The target is a NIPSNAP domain-containing protein from Paenibacillus: MCKVFVEYTIDQENRLTYLYYMQKIIKQTGLELFEGTDQPGLFIEIWSDVNYTDYESMKIERLNPIKGSVWESFEDMILGGLSKLHIWHFSNPHTE

The starting binder is an antibody Fv: VH: EVQLVESGGGLVQPGGSLRLSCAASGFDIFFYYMHWVRQAPGKGLEWVGWIFAFEDETDYADSVKGRFTISADTSKNTAYLQMNSLRAEDTAVYYCARIYDGYGYWGQGTLVTVSS VL: DIQMTQSPSSLSASVGDRVTITCRASQDIGDELAWYQQKPGKAPKLLIYSASNLKSGVPSRFSGSGSGTDFTLTISSLQPEDFATYYCQQLKSTPFTFGQGTKVEIK

The predicted pose of the binder on its target:
Amino acid sequence: MCKVFVEYTIDQENRLTYLYYMQKIIKQTGLELFEGTDQPGLFIEIWSDVNYTDYESMKIERLNPIKGSVWESFEDMILGGLSKLHIWHFSNPHTE
Amino acid sequence: EVQLVESGGGLVQPGGSLRLSCAASGFDIFFYYMHWVRQAPGKGLEWVGWIFAFEDETDYADSVKGRFTISADTSKNTAYLQMNSLRAEDTAVYYCARIYDGYGYWGQGTLVTVSS
Amino acid sequence: DIQMTQSPSSLSASVGDRVTITCRASQDIGDELAWYQQKPGKAPKLLIYSASNLKSGVPSRFSGSGSGTDFTLTISSLQPEDFATYYCQQLKSTPFTFGQGTKVEIK
């Protein structure tokens, strides 16, 4: 089982627009979205069943979004821009 | 890998209707503008219209506005071009495409012939 | 609507020649222009996006330049596989119009 975690802080003035976008994305993809209990505006996306090859493509797309994609709009909503978007791939730990 | 596959082309009489499909794989059409472009035999490329499913937005070239409708079924990852009131000048190969991504993905096209 | 006027409509050149194709927009489109290559019976293939950015995998002999209304596609040393028709497309505003095409024939 593999998961991808995407973390960023949303600028407060963009919060409502961001949540509106994410409602559509969640409905389409089934990702899980959480906000930091002690850090309002800090969000984490959790994507299930993403293999490493698809993660590599997702990382490029999220950090260098193509003009005309939904992900392009995230540059302006993320506090500090896309350089503050962090993305990781996790899989079940191996036993030796 | 990204693939776009058009289907539904054929021979139709003037005034008739036809629906084209663009089945996408390797990406989710929900997140991208999807375009239709046509090319009459021996002629240049003509932009027909686009759909942006994320915002439920469409736009069309004046030559087809009111006669053609672009839609998407994101659960099937498929875009559609509904063509009504077809005219001889609509005879063309119809392509679907994902443009603006630095890769420029195009299908192989499907031929629509409007002839009496 | 933004008109795209492409020049020349056709040309013949030898392998190794420098080939230049121009595209003029009827109004300012910034850098929102793409160049495509199309071979007979095939879908168009993107070469250049945003006027000057080479698509990944396209040979470096292709280059694009220009902004505003005047744009140029250059093939620095023509190869036999470059026989094709070339199109520009403006992506500033709908309808996203194409130039009429330039047919390049290799002698």

The site combines the target's helical residues Tyr21, Lys24, Ile25, Gln28, Thr29, Glu61, Val70 and Trp71 with a loop of Ile66, Lys67, Gly68 and Ser69. Binder residues are labelled VH or VL, target residues have no chain label, and numbering runs sequentially along each chain. All structures here are modelled, and every effect on binding is predicted from them rather than measured.

## Variant 1: VL Glu32Lys

VL Glu32Lys, in CDR-L1, is computed to be neutral, so the starting design remains the baseline, the best design so far. The glutamate forms a salt bridge with Lys67, whereas the lysine puts a like charge beside it. VH Asp28 and VH Asp101 also lose their packing against Gln28 and Ile66, respectively. Tolerance of a charge reversal suggests that the salt bridge contributes little.

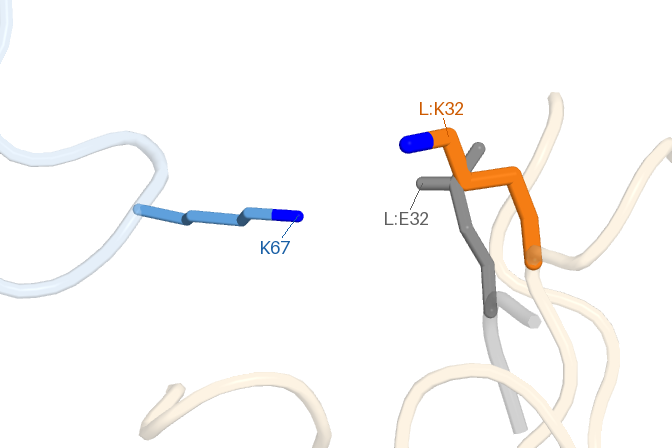
VL Glu32Lys beside Lys67, with the old side chain gray, the new one orange and target residues blue. Here and below, any dashes link polar atoms that lie close in one sampled model; a bond that most other predictions lack is treated as absent in the text.

## Variant 2: VH Phe54Val

In CDR-H2, VH Phe54Val is computed to be strongly unfavorable and is dropped. The phenylalanine lies against Tyr21, Lys24, Ile25 and Val70, and its backbone hydrogen-bonds to Lys24. With valine, the binder cannot be placed reliably, perhaps because a short, branched side chain cannot span this largely nonpolar patch.

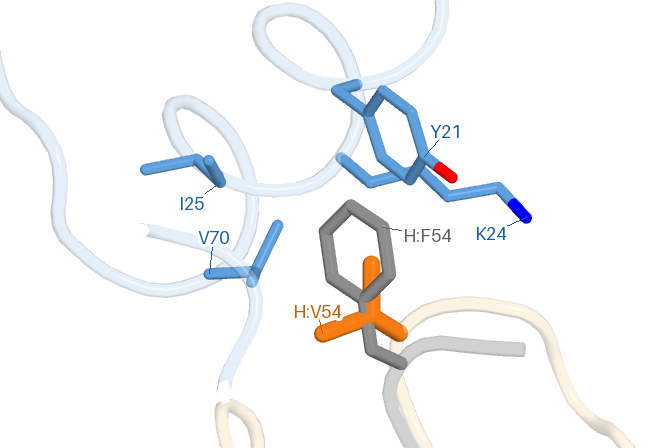
VH Phe54Val with Tyr21, Lys24, Ile25 and Val70.

## Variant 3: VH Phe30Ile, Phe54Tyr and Tyr100Leu

Together, VH Phe30Ile, Phe54Tyr and Tyr100Leu, one in each VH CDR, are computed to be highly unfavorable, and the baseline stands. Beforehand, VH Phe30 rests on Lys24 and Gln28, VH Phe54 covers the patch around Ile25, and VH Tyr100 meets Lys67. The variant has no dependable binding mode. Two rings disappear and another gains a hydroxyl, but their effects cannot be separated.

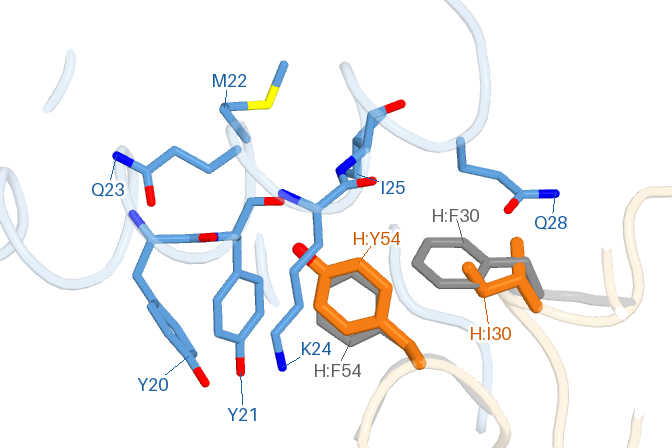
VH Phe54Tyr and Phe30Ile laid onto the baseline pose, near Tyr21, Lys24, Ile25 and Gln28.

## Variant 4: VH Phe54Trp

VH Phe54Trp is computed to be unfavorable and is not kept. Tryptophan retains the contacts with Tyr21, Lys24, Ile25 and Val70, along with the backbone hydrogen bond, but VH Phe30 loses its contact with Lys24. The larger ring seems to suit the patch at some cost to its neighbour.

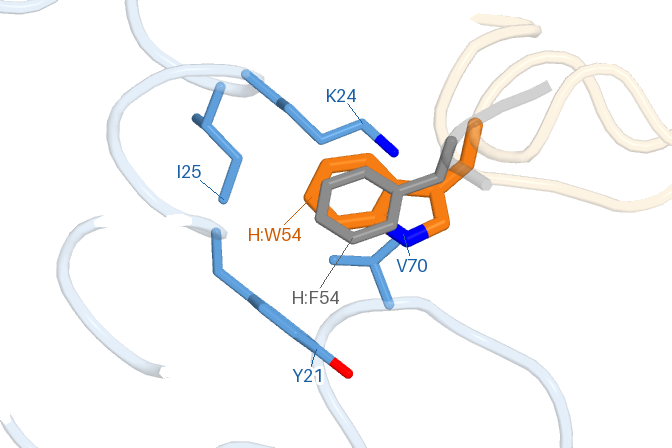
VH Phe54Trp among Tyr21, Lys24, Ile25 and Val70.

## Variant 5: VH Phe54Asn

The computed effect of VH Phe54Asn is strongly unfavorable, leaving the baseline unchanged. The model finds no trustworthy arrangement of the complex. A small polar amide is probably a poor replacement for the ring that covers Ile25 and Val70.

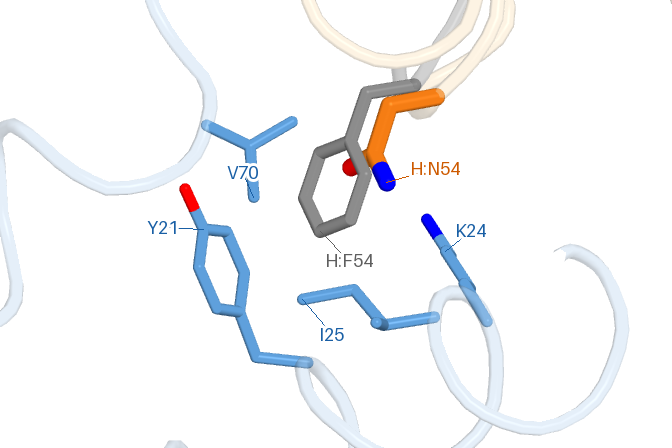
VH Phe54Asn alongside Tyr21, Lys24, Ile25 and Val70.

## Variant 6: VH Asp101Arg, VL Asp31Ile and VL Glu32Tyr

Combining VH Asp101Arg in CDR-H3 with VL Asp31Ile and VL Glu32Tyr in CDR-L1 is computed to be very unfavorable, and none is retained. In the baseline, VH Asp101 touches Ile66, VL Glu32 pairs with Lys67, and VL Asp31 has no consistent partner. The variant's placement is uncertain. Exchanging three acids for bulkier residues may hurt through charge or shape, and no single edit can be blamed.

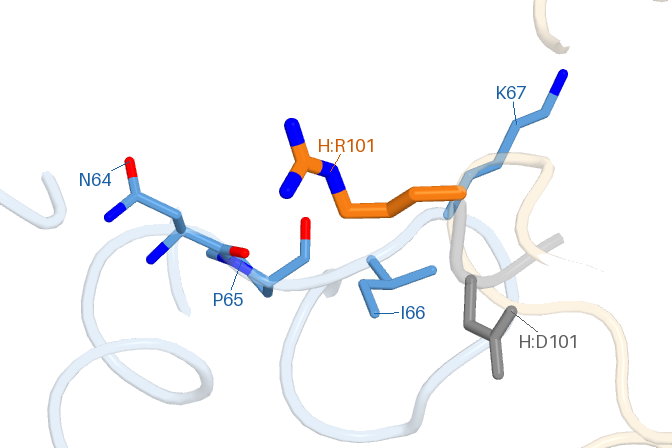
VH Asp101Arg laid onto the baseline pose, with Asn64, Pro65, Ile66 and Lys67.

## Variant 7: VL Lys55Gln

VL Lys55Gln, in CDR-L2, is computed to be favorable and enters the baseline. The edit removes a positive charge, but neither side chain makes lasting contact with the target. Elsewhere, VH Asp28 stops packing against Gln28, and VH Asp101 against Ile66. The contacts do not explain the gain.

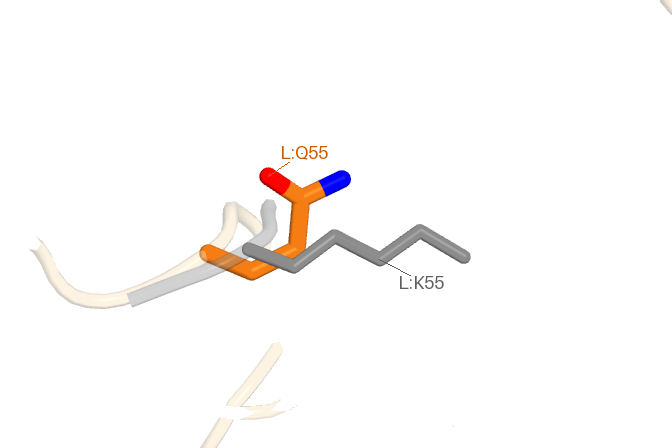
VL Lys55Gln, with no target residue close enough to draw.

## Variant 8: VH Tyr103Phe

In CDR-H3, VH Tyr103Phe is computed to make little difference and is not adopted. The tyrosine lies against Ile66 in the current baseline, while phenylalanine, lacking the hydroxyl, has no persistent target contact. This particular contact appears dispensable.

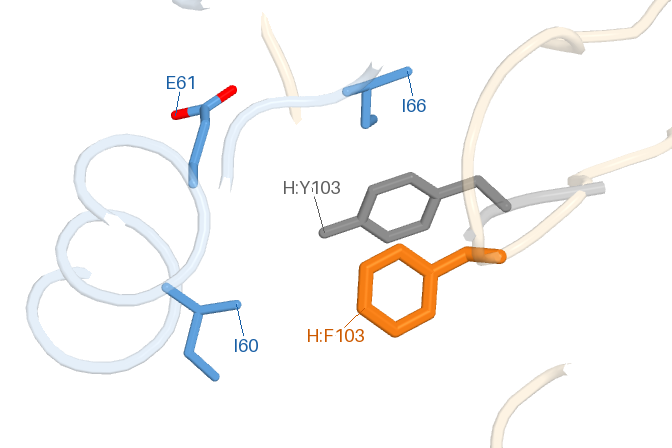
VH Tyr103Phe with Ile60, Glu61 and Ile66.

## Variant 9: VH Tyr32Arg

VH Tyr32Arg, in CDR-H1, is computed to be strongly unfavorable, so tyrosine stays. Its ring sits against Ile66 and Ser69, and it hydrogen-bonds to Glu61. Arginine only grazes Ile66 and Ser69 and makes no salt bridge with Glu61, while VH Asp101 shifts from Lys67 to Ile66. A complementary charge apparently cannot replace a well-placed ring and hydroxyl.

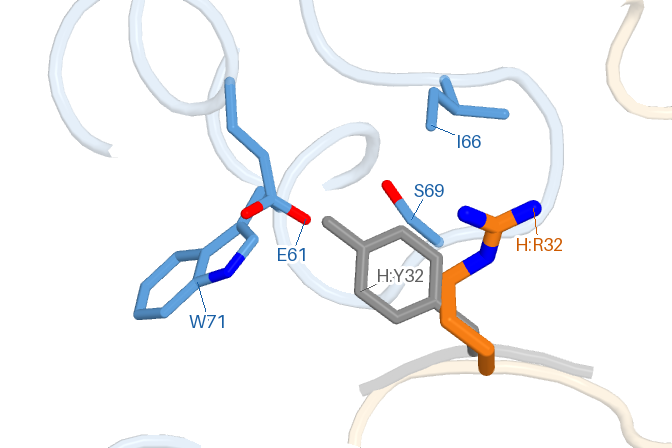
VH Tyr32Arg near Glu61, Ile66, Ser69 and Trp71.

## Variant 10: VH Tyr33His, VH Tyr103Thr and VL Thr94Ser

As a set, VH Tyr33His, VH Tyr103Thr and VL Thr94Ser are computed to be favorable, and all are carried forward. In CDR-H1, VH His33 keeps the tyrosine's contact with Gly68 and adds a hydrogen bond to its backbone. VH Thr103 still meets Ile66, and VL position 94, in CDR-L3, has no regular target contact before or after. VH Tyr100 also gains a hydrogen bond to Lys67. The new bonds to the target loop may account for the gain, although no edit is tested alone.

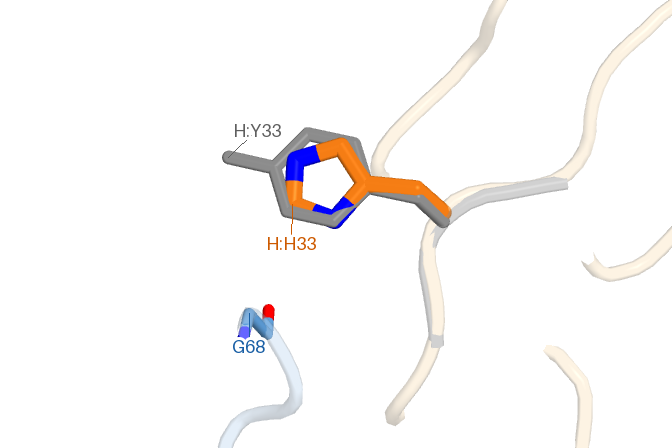
VH Tyr33His beside Gly68.

## Variant 11: VH Ile99Leu

The CDR-H3 edit VH Ile99Leu is computed to be neutral, and the baseline holds. Isoleucine makes no stable target contact, and leucine merely brushes Ile66. VH Tyr100 loses its hydrogen bond to Lys67, which suggests that this bond matters little by itself.

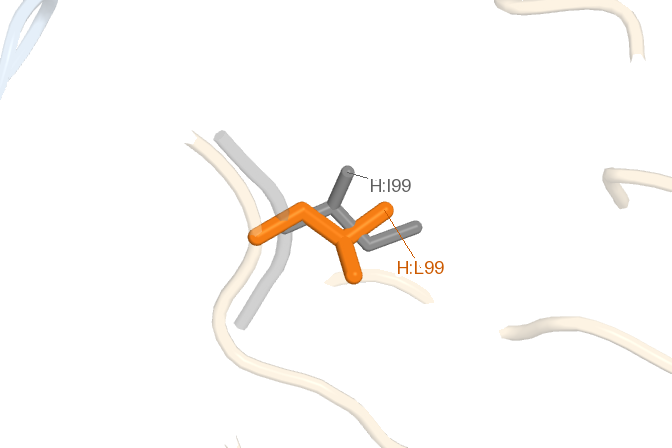
VH Ile99Leu, with no target residue near enough to be shown.

## Variant 12: VH Phe54Leu

VH Phe54Leu is computed to be highly unfavorable and is discarded. Leucine keeps Tyr21, Val70 and the backbone hydrogen bond, but no longer packs against Lys24 or Ile25. VH Phe31 loses its backbone hydrogen bond with Val70, VH Phe52 its packing on Val70, and VH His33 its packing on Gly68. New contacts from VH Phe30 to Ile25, VH Glu55 to Tyr21 and VH Tyr100 to Gly68 do not compensate. Hydrophobicity alone seems insufficient, as the patch appears to need a flat ring.

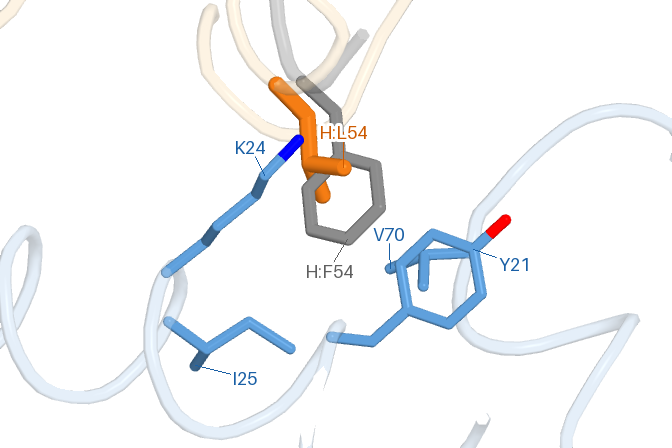
VH Phe54Leu with Tyr21, Lys24, Ile25 and Val70.

## Variant 13: VH Arg98Met

At the base of CDR-H3, VH Arg98Met is computed to be favorable and joins the baseline. Arginine hardly reaches Ile66, whereas methionine settles against it, and VH Tyr100 gains packing with Ile66 and Gly68. An uncharged, flexible side chain plausibly suits the nonpolar Ile66 better. The gain comes even though VH Phe31 loses its backbone hydrogen bond with Val70 and VH His33 loses both its bond and its packing with Gly68.

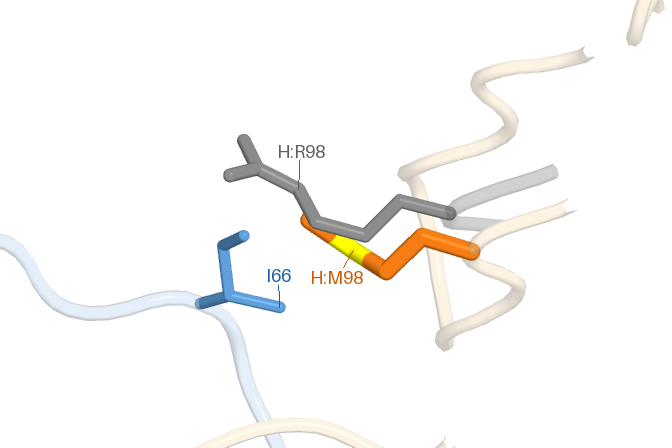
VH Arg98Met next to Ile66.

## Variant 14: VH Phe31Leu

In CDR-H1, VH Phe31Leu is computed to be strongly unfavorable, so the baseline is retained. Phenylalanine contacts Ile25, Thr29, Val70 and Trp71, bridging two helical segments. Leucine misses Thr29 but keeps the rest. The size of the penalty suggests that how fully this space is filled matters, beyond which residues are touched.

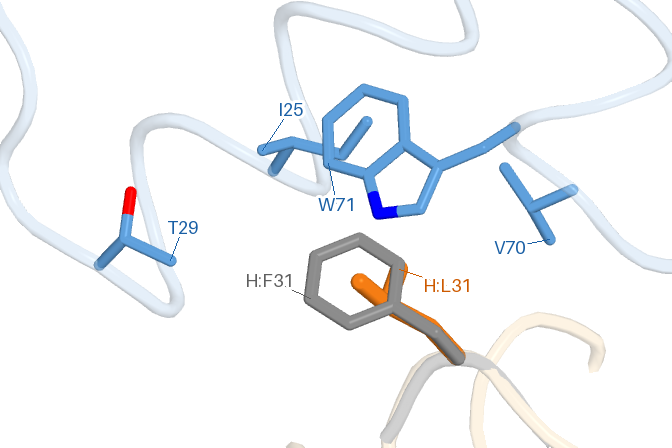
VH Phe31Leu among Ile25, Thr29, Val70 and Trp71.

## Variant 15: VH Asp28Asn, Phe30Trp and Phe52Ser

VH Asp28Asn and Phe30Trp in CDR-H1, with VH Phe52Ser in CDR-H2, are computed to be very unfavorable and are set aside. In the baseline, VH Asp28 hydrogen-bonds to Gln28, VH Phe30 rests on Lys24 and Gln28, and VH Phe52 covers Val70. No convincing complex emerges for the variant. Crowding by tryptophan or exposure of Val70 could contribute, but the cause is unresolved.

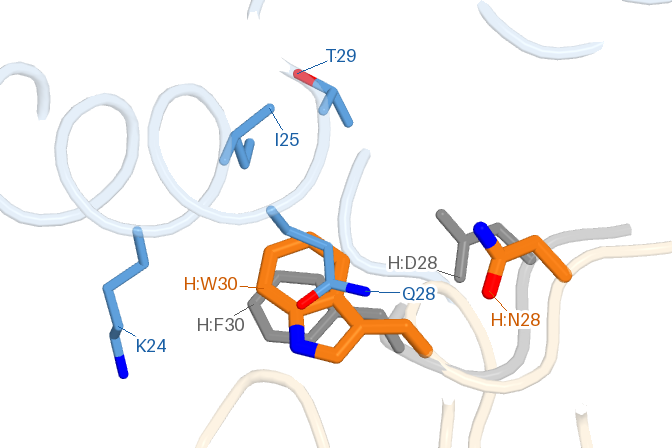
VH Phe30Trp and Asp28Asn with Lys24, Ile25, Gln28 and Thr29.

## Variant 16: VH Tyr32Asp

The effect of VH Tyr32Asp is computed to be strongly unfavorable, and the edit is dropped. Aspartate gives up the hydrogen bond to Glu61 and the packing with Ile66 and Ser69, and brings a negative charge close to Glu61. The VH Phe31 backbone bond to Val70 and the VL Glu32 salt bridge to Lys67 return without rescuing it. Repulsion may contribute, but since arginine also fares badly, loss of the tyrosine's fit is the likelier common cause.

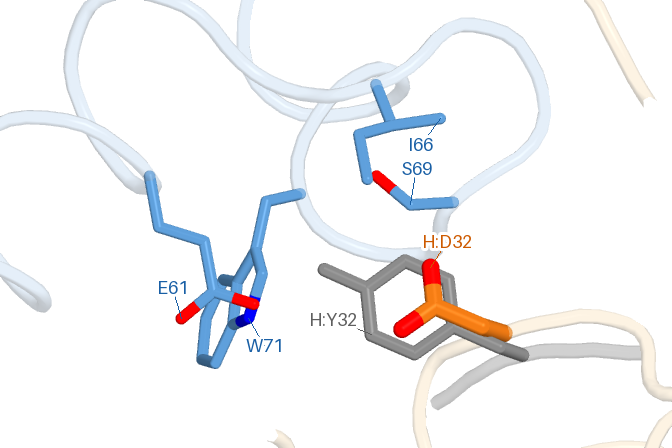
VH Tyr32Asp near Glu61, Ile66, Ser69 and Trp71.

## Variant 17: VH Phe54Gln, Tyr100His and Thr103Tyr

Made together, VH Phe54Gln, Tyr100His and Thr103Tyr are computed to be highly unfavorable, and the baseline stays. The edits replace the ring on the Ile25 patch and two CDR-H3 residues that contact Ile66, and the binder's position becomes uncertain. Given the single edits at VH position 54, glutamine is a plausible cause, though it is not isolated.

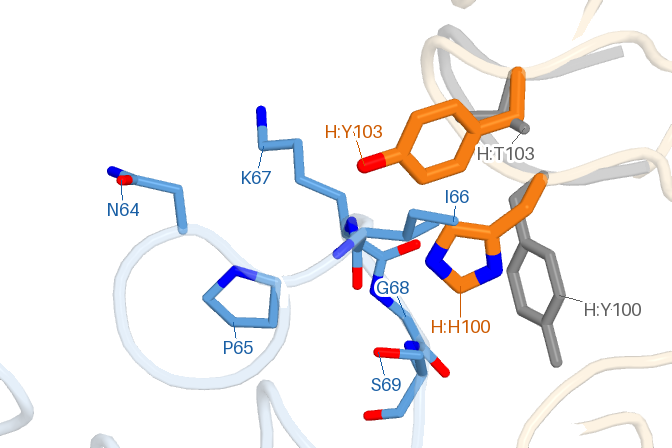
VH Tyr100His and Thr103Tyr laid onto the baseline pose, beside target residues Asn64 to Ser69.

## Variant 18: VH Phe30Lys

VH Phe30Lys is computed to be strongly unfavorable and is not taken forward. The phenylalanine lies along Lys24 and Gln28, and with lysine the model settles on no reliable pose. Losing the ring and bringing a positive charge toward Lys24 may both hurt.

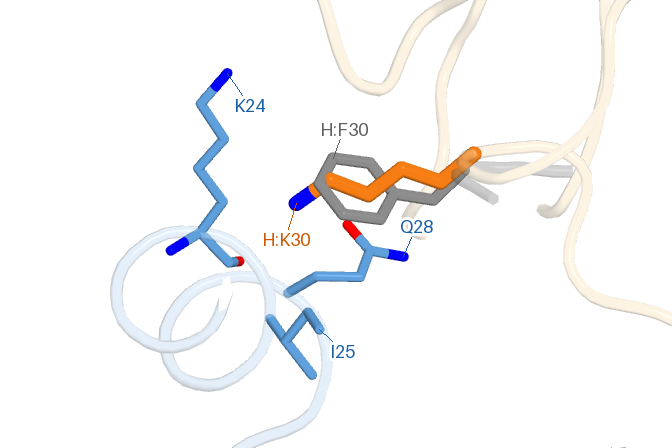
VH Phe30Lys laid onto the baseline pose, with Lys24, Ile25 and Gln28.

## The final design and what the target wants

The best design is variant 13, which carries VH Tyr33His, Arg98Met and Tyr103Thr, plus VL Lys55Gln and Thr94Ser. It is computed to be far more favorable than the start, and its interface is predicted with confidence.

Final sequence: VH: EVQLVESGGGLVQPGGSLRLSCAASGFDIFFYHMHWVRQAPGKGLEWVGWIFAFEDETDYADSVKGRFTISADTSKNTAYLQMNSLRAEDTAVYYCAMIYDGTGYWGQGTLVTVSS VL: DIQMTQSPSSLSASVGDRVTITCRASQDIGDELAWYQQKPGKAPKLLIYSASNLQSGVPSRFSGSGSGTDFTLTISSLQPEDFATYYCQQLKSSPFTFGQGTKVEIK

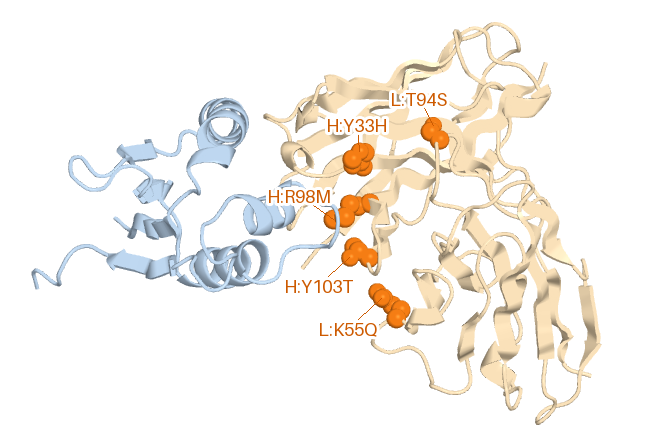
The final complex, with the target pale blue, the binder pale orange and side chains that differ from the start as orange spheres.

The predictions favor an aromatic core on VH. Phenylalanine is preferred at VH positions 30, 31 and 54, covering the helical surface around Lys24, Ile25 and Val70, and tyrosine at VH position 32, where it can both pack and bond to Glu61. Around this core, VH Phe52 meets Val70, VH Glu55 pairs with Lys24, and VH Asp28 and framework VH Thr74 bond to Gln28, although none of these is tested alone.

The target loop leaves more room for change. Near Ile66, the predictions favor nonpolar methionine over arginine at VH position 98, alongside VH Tyr100 and VH Thr103, while polar contacts to Lys67 appear optional. They also favor glutamine at VL position 55, for no evident structural reason. The changes they disfavor are aliphatic or polar replacements for the core phenylalanines, charged residues at VH positions 30 and 32 and, less severely, a larger ring at VH position 54.